# Designing a minibinder against UreE

The target is the bacterial urease accessory protein UreE: MIVEEIQGNIAQLSQDEKNIHIEKVYLENSDLVKRIQRVTSDHGTEIGIRLSQPIDLQYGDILYRDDQNMIIIDVNSEDIIAIRPRTIKEMGEIAHQLGNRHLPAQFTDENEMLVQYDYLVEDLLKEQGIPYQREDRKVNQAFKHIGHSHD

The starting design is a 79-residue minibinder: GNMSPDEIAEAFVEWLIKYGGYDGEKEDIEEQFLEDGKEDDLKNALLVYIEDVAEELEEEIKENMDEIVELAIEKLRER

This is the structural model for those sequences.
Amino acid sequence: MIVEEIQGNIAQLSQDEKNIHIEKVYLENSDLVKRIQRVTSDHGTEIGIRLSQPIDLQYGDILYRDDQNMIIIDVNSEDIIAIRPRTIKEMGEIAHQLGNRHLPAQFTDENEMLVQYDYLVEDLLKEQGIPYQREDRKVNQAFKHIGHSHD
Amino acid sequence: GNMSPDEIAEAFVEWLIKYGGYDGEKEDIEEQFLEDGKEDDLKNALLVYIEDVAEELEEEIKENMDEIVELAIEKLRER
């Protein structure tokens, strides 16, 4: 089946609307920017994604929905560094340094800067004494390279 | 008839431009399909193209089923 548009996101659904059979398409973070790709759900359903709009996929996007079944985007966990600076000054300093290295980053409402794992970044954080944690995390949106992610 | 690999590649590229934003977002298309190690992504997109063409053909045949059957009867009678 060809999917030309996303039918919404599971975060926008009520509990009753989610009380149906759910199939999941697990993507890597790098797959979230692919508007044309063939994917397979965890139940073996094959889907041709061919989006008509210049949008990225994200966690919870609904590919297919009927009264009994829904197929959604999920993401595989990936190896990330969650940087947790103690002050606004410390966040500004580390974000500027990593930005100068053109590293894709995301910021959360929990005062975190997320980057994909890189041992050189970990070494830098240890040397500067900035609090961080290396962990496996499902990152809901694509990491994009700075300078190539204009809207 | 039979399309050559060259003709299929041309149709596929036209299809990529139409749906992939090739002309309007060249850097995204190049990043996804033309960088080293991305041949599998292009093959993956070709599988979507095959499914799209197959679905379009199926719909066209179903929309014209009665006419196709009538013509097929005529052609069988001529053999």

The site centers on two target strands, where hydrophobic I36 lies among the positively charged K34, R35, R38 and R50, with the N-terminal M1 and I2 alongside. Binder helix 1 rests on target I36 and R50, helix 2 reaches K34 and the I36 backbone, and helix 3 spans the site, pairing acidic side chains with basic ones. All structures and binding effects here are computed, with no experimental measurement behind them. Every substitution is in the binder, and each trial starts from the best design so far.

## Helices 1 and 2 and the rim of the site

Trial 1 makes G20Q, replacing a helix 1 glycine whose backbone hydrogen-bonds to target R35. Predicted affinity is about the same, so the starting design stays. The glutamine keeps that bond and leans on R35, while binder D28 gains a hydrogen bond to target H150. Extra contacts do not necessarily improve a design.

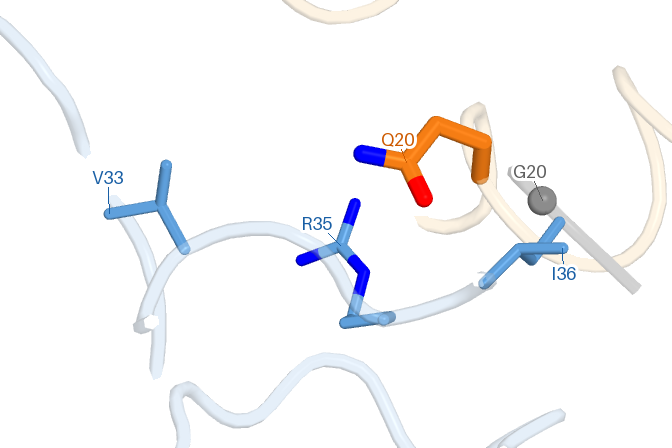
G20Q near target V33, R35 and I36, with the old side chain gray, the new one orange and target residues blue. These views use one predicted model apiece and draw its polar contacts as dashes; the text goes by what most predictions agree on, which may be fewer bonds.

Trial 2 tries Y19W/Q32E. Binder Y19 lies against target R50, and Q32 on helix 2 touches target K34 and hydrogen-bonds to the I36 backbone. The variant comes out behind in the prediction and is dropped. Its placement is too uncertain to reveal new contacts. Tryptophan may be too bulky, or glutamate may lack a useful hydrogen-bond donor.

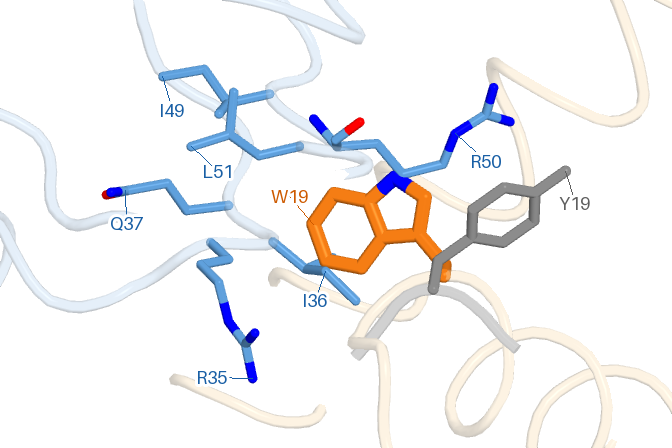
Y19W laid onto the earlier design's pose, near target I36, Q37 and R50.

Trial 3 combines E27V/Q32I/D52E. Binder E27 has no steady target contact, Q32 meets target K34 and I36, and D52 forms a salt bridge with target R50. The prediction is essentially level, and nothing is kept. V27 remains out of contact, I32 only grazes target V33 and K34, and E52 retains the bridge, suggesting that R50 accepts an acid of either length.

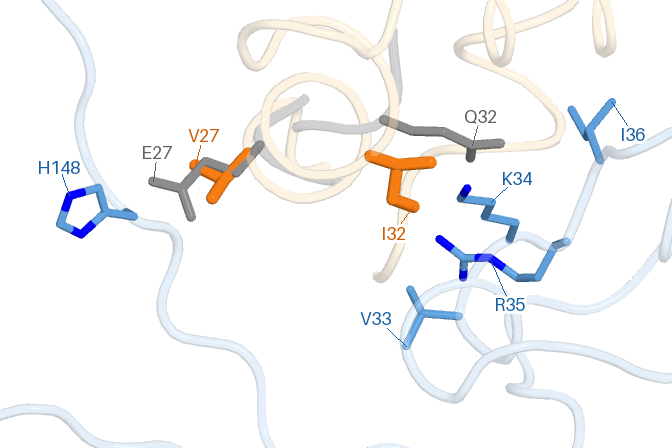
Q32I and E27V, with target V33, K34, R35, I36 and H148.

Trial 4 is L16E/E55R. Binder L16 brushes target I36, and E55, in a loop, rests against target I2. Predicted affinity decreases, and the pair is discarded. No reliable pose emerges. A charge beside hydrophobic I36 could be costly, as could an arginine near this basic surface.

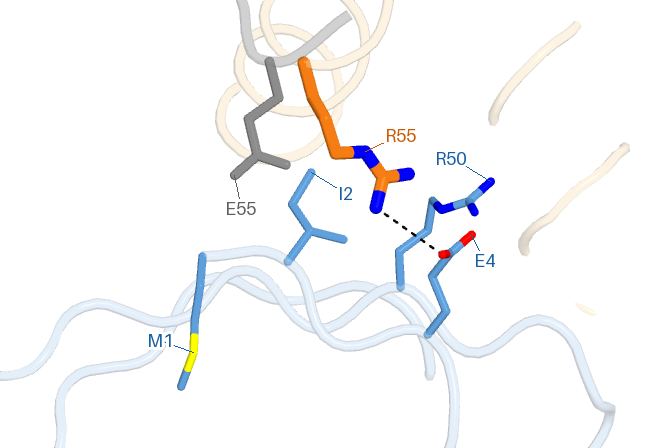
E55R near target M1, I2, E4 and R50.

Trial 5 makes Q32T alone, shortening the side chain that reaches target K34 and the I36 backbone. The result is a near tie in the prediction, and Q32 stays. Threonine makes no steady target contact, so the glutamine's interactions appear dispensable.

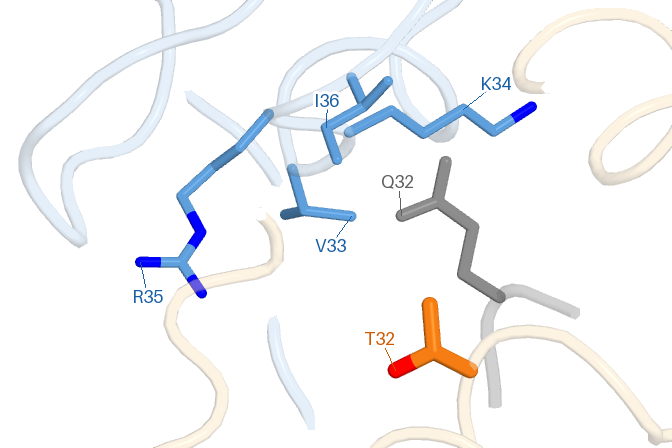
Q32T with target V33, K34, R35 and I36.

In trial 5's place, trial 6 applies E25R to the starting design, reversing the charge of a loop residue with no regular target partner. Predicted affinity holds steady, and the substitution is not adopted. The arginine skims target H150 and binder D52 picks up target I2, apparently to little effect.

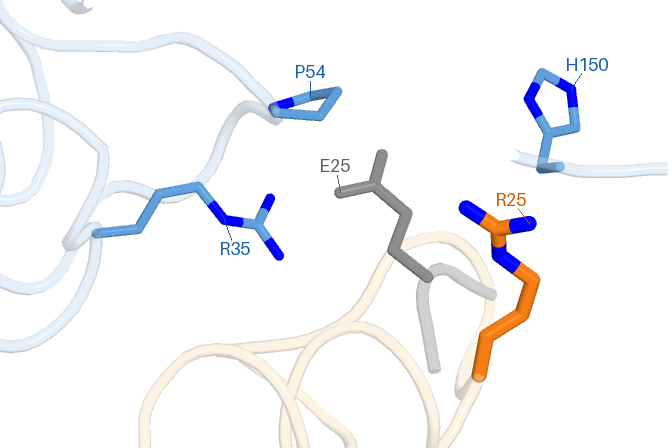
E25R with target R35, P54 and H150.

Trial 7 introduces Y19Q/Q32E/E55Y, replacing residues that touch target R50, K34 and I36, and I2, respectively. This combination falls behind in the prediction and is set aside. Its binding pose is uncertain. Like trial 2, it both replaces Y19 and introduces E32, so either could be responsible, as could Y55.

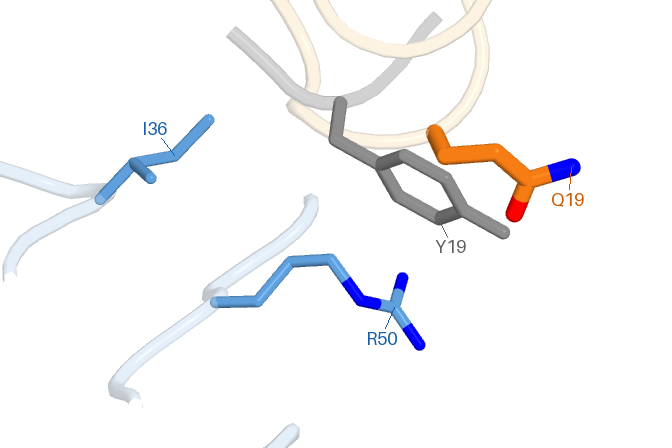
Y19Q beside target I36 and R50.

Trial 8 pairs L16Y/E25R: the leucine lightly touches target I36, while the glutamate has no steady contact. Predicted affinity increases, and both substitutions enter the best design so far. Binder Y16 and Y19 now press against target I36, Q32 loses its contacts, and R25 has no stable partner. Since E25R alone made no clear difference, the likelier cause is the larger ring at position 16 covering I36.

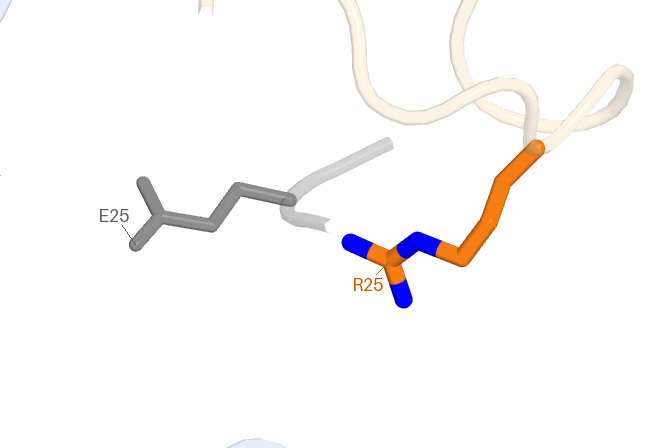
E25R, with the old binder laid onto the new pose and no target residue close enough to draw.

## The strand surface around target I36 and R38

Trial 9 makes L47M/E51K on helix 3. Binder L47 lies along target R38, while E51 forms a salt bridge with R38, hydrogen-bonds to the target M1 backbone and touches M1 and I2. The variant comes out far behind in the prediction and is rejected. It cannot be placed with confidence. Repulsion between the lysine and R38 is a plausible cause, though the methionine's effect is not separated.

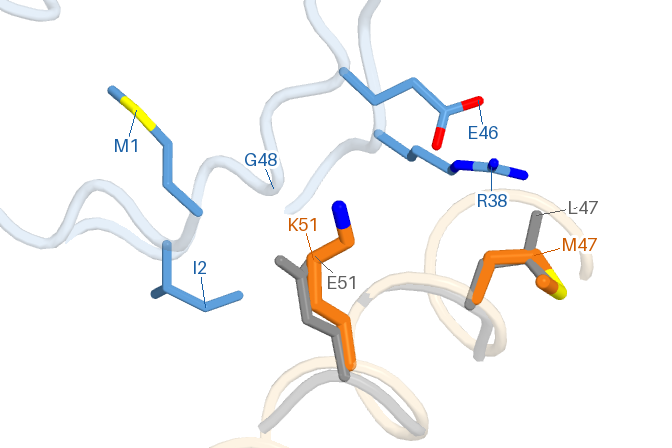
E51K and L47M near target M1, I2 and R38.

Trial 10 tries Y19A/G20K/V48A. Binder Y19 covers target I36 and R50, G20 just reaches target R35, and V48 nestles against target I36, Q37, R38 and G48. Predicted affinity decreases sharply, and none of these is kept. Without a dependable pose, the cause is open: the alanines probably remove central packing, and the lysine adds positive charge near R35.

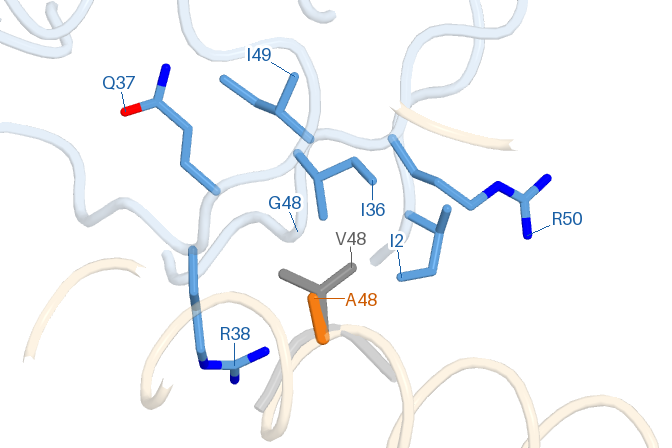
V48A laid onto the earlier design's pose, near target I36, Q37, R38 and G48.

Trial 11 combines P5L/W15Y/L57Y. Binder W15 sits on target I36 and R50, whereas P5 and L57 have no lasting target contact. The variant comes out far ahead in the prediction and becomes the best design so far. Y15 keeps the tryptophan's partners, and L5 and Y57 stay out of contact. Binder A45 now meets target I36 and D52 meets target I2, while E51 loses its packing against target M1. A smaller ring may let helix 3 settle closer, but the other substitutions could act through the fold, so none earns sole credit.

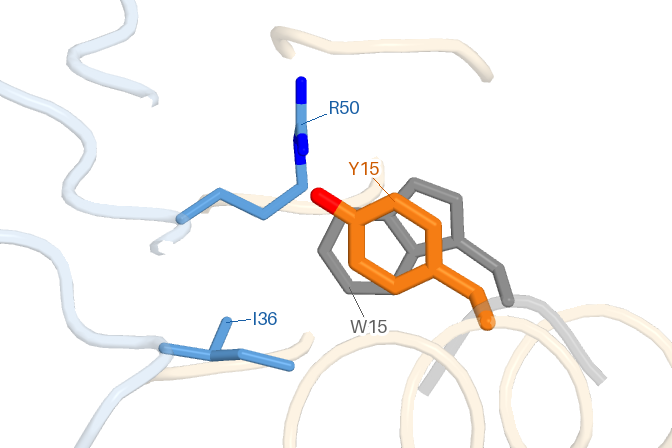
W15Y beside target I36 and R50.

Trial 12 reverts the tyrosine lying against target I36, with Y16L. Predicted affinity hardly moves, and Y16 stays. Leucine only brushes I36, but binder Y19 gains a backbone hydrogen bond to target R35, and binder Y22 reaches target R35 and D56. These contacts may compensate; whatever Y16 offered in trial 8 seems less necessary in this background.

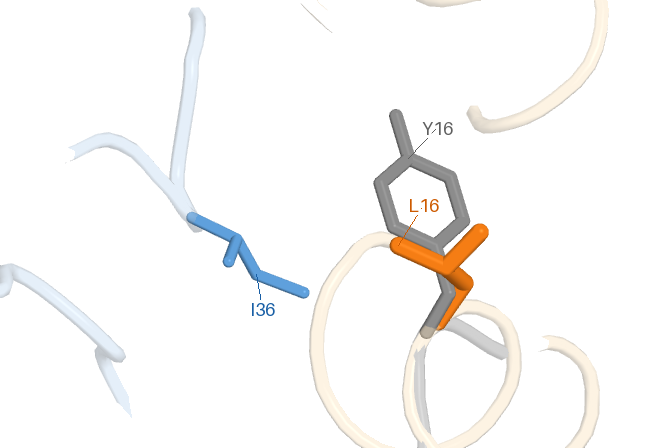
Y16L beside target I36.

Trial 13 makes E51M, removing the acid that pairs with target R38, bonds to the M1 backbone and touches I2. Predicted affinity decreases, so E51 is retained. Methionine fits against target M1, I2, E46 and I47 but makes neither polar interaction. Binder K62 also ends up near the like-charged R38, and Y15 loses target I36. Together with trial 9, this suggests that a negative charge here is worth more than added packing.

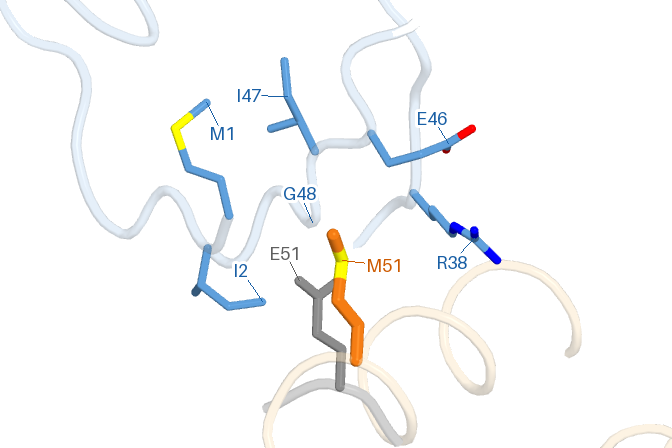
E51M among target M1, I2, R38, E46 and I47.

## The target backbone from V33 to R38

Trial 14 repeats G20Q, at a glycine now in faint contact with target R35 and I36. It comes out ahead in the prediction and is carried forward. The glutamine hydrogen-bonds to the backbone of target V33, R35 and I36 and lies against K34 and R35. Binder Y19 also gains target S52, and Y22 gains target P54. The same substitution was neutral in trial 1, so the intervening changes probably position its amide to reach the backbone.

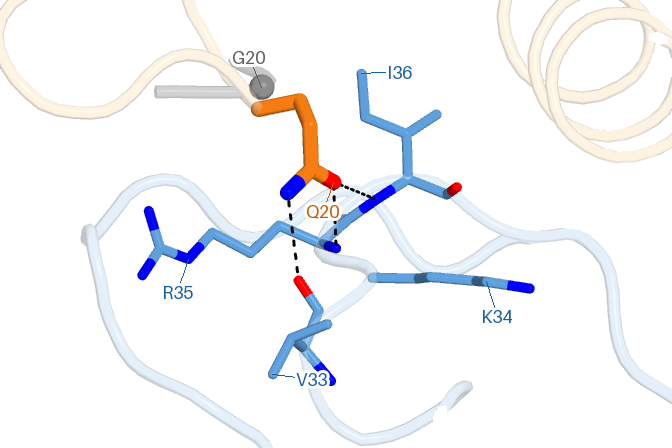
G20Q with target V33, K34, R35 and I36.

Trial 15 makes E27Y/I29L at helix 2 positions that lack steady target contacts. The prediction shows no real change, and the pair is left out. Neither new residue engages the target, which probably explains the indifference.

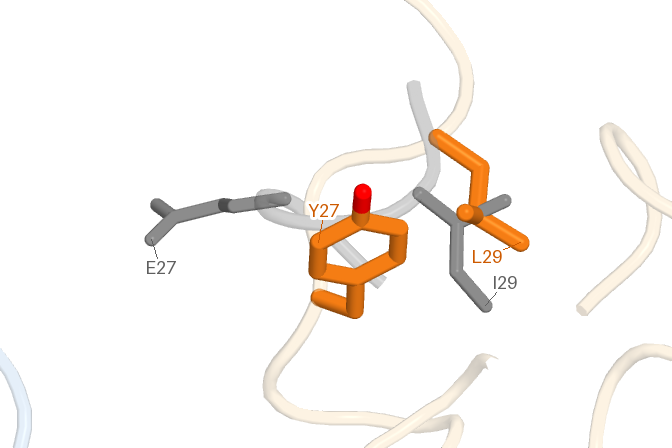
E27Y and I29L, with the old binder laid onto the new pose and no target residue near enough to draw.

Trial 16 is N44L, replacing a helix 3 asparagine that touches target Q37 and R38 and hydrogen-bonds to the R38 backbone. A large decrease in predicted affinity follows, and N44 stays. The variant has no trustworthy pose. Leucine is similar in size but its side chain cannot hydrogen-bond, so it may bury a backbone group without a partner.

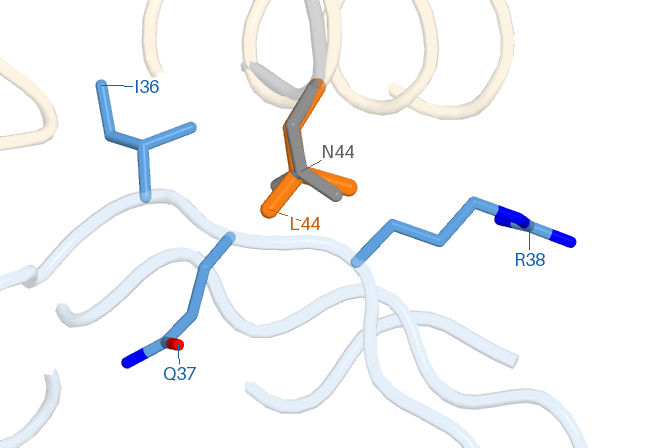
N44L laid onto the earlier design's pose, with target I36, Q37 and R38.

## The whole interface

The best design overall comes from trial 14, carries P5L/W15Y/L16Y/G20Q/E25R/L57Y, and is far ahead of the start in the prediction, with a confidently modelled interface.

Its sequence is: GNMSLDEIAEAFVEYYIKYQGYDGRKEDIEEQFLEDGKEDDLKNALLVYIEDVAEEYEEEIKENMDEIVELAIEKLRER

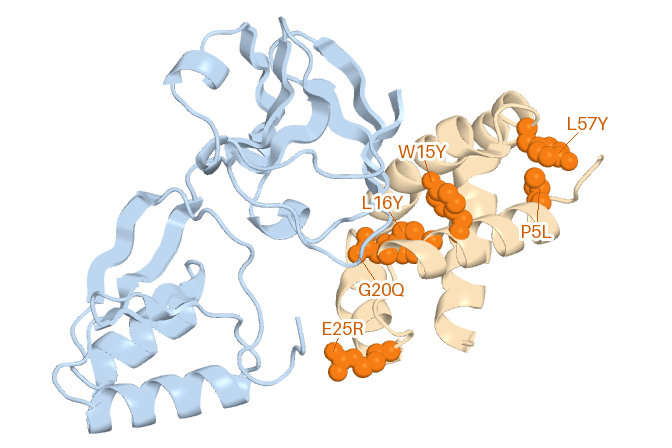
The final complex, with the target pale blue, the binder pale orange and side chains that differ from the start as orange spheres.

The predictions favor a binder that surrounds target I36 with aromatic and small hydrophobic side chains: Y15, Y16 and Y19 from helix 1, and A45 and V48 from helix 3. Position 16 can also accept leucine, depending on the background. Beside this core, they favor amides that hydrogen-bond to the target backbone, namely N44 and, in the later background, Q20. Acids answer the basic rim, with binder D41, E51 and D52 pairing with target K34, R38 and R50, respectively, while binder L47 lies along R38.

The clearest things to avoid are hydrophobic replacements for binder N44 or E51. Replacing Y19, shrinking V48, putting a charge at position 16 and adding positive charge near the target's arginines also look unfavorable, though that evidence comes only from combined substitutions. Binder positions 25, 27 and 29 tolerate the changes tried, and position 32 accepts threonine or isoleucine with little effect on predicted affinity.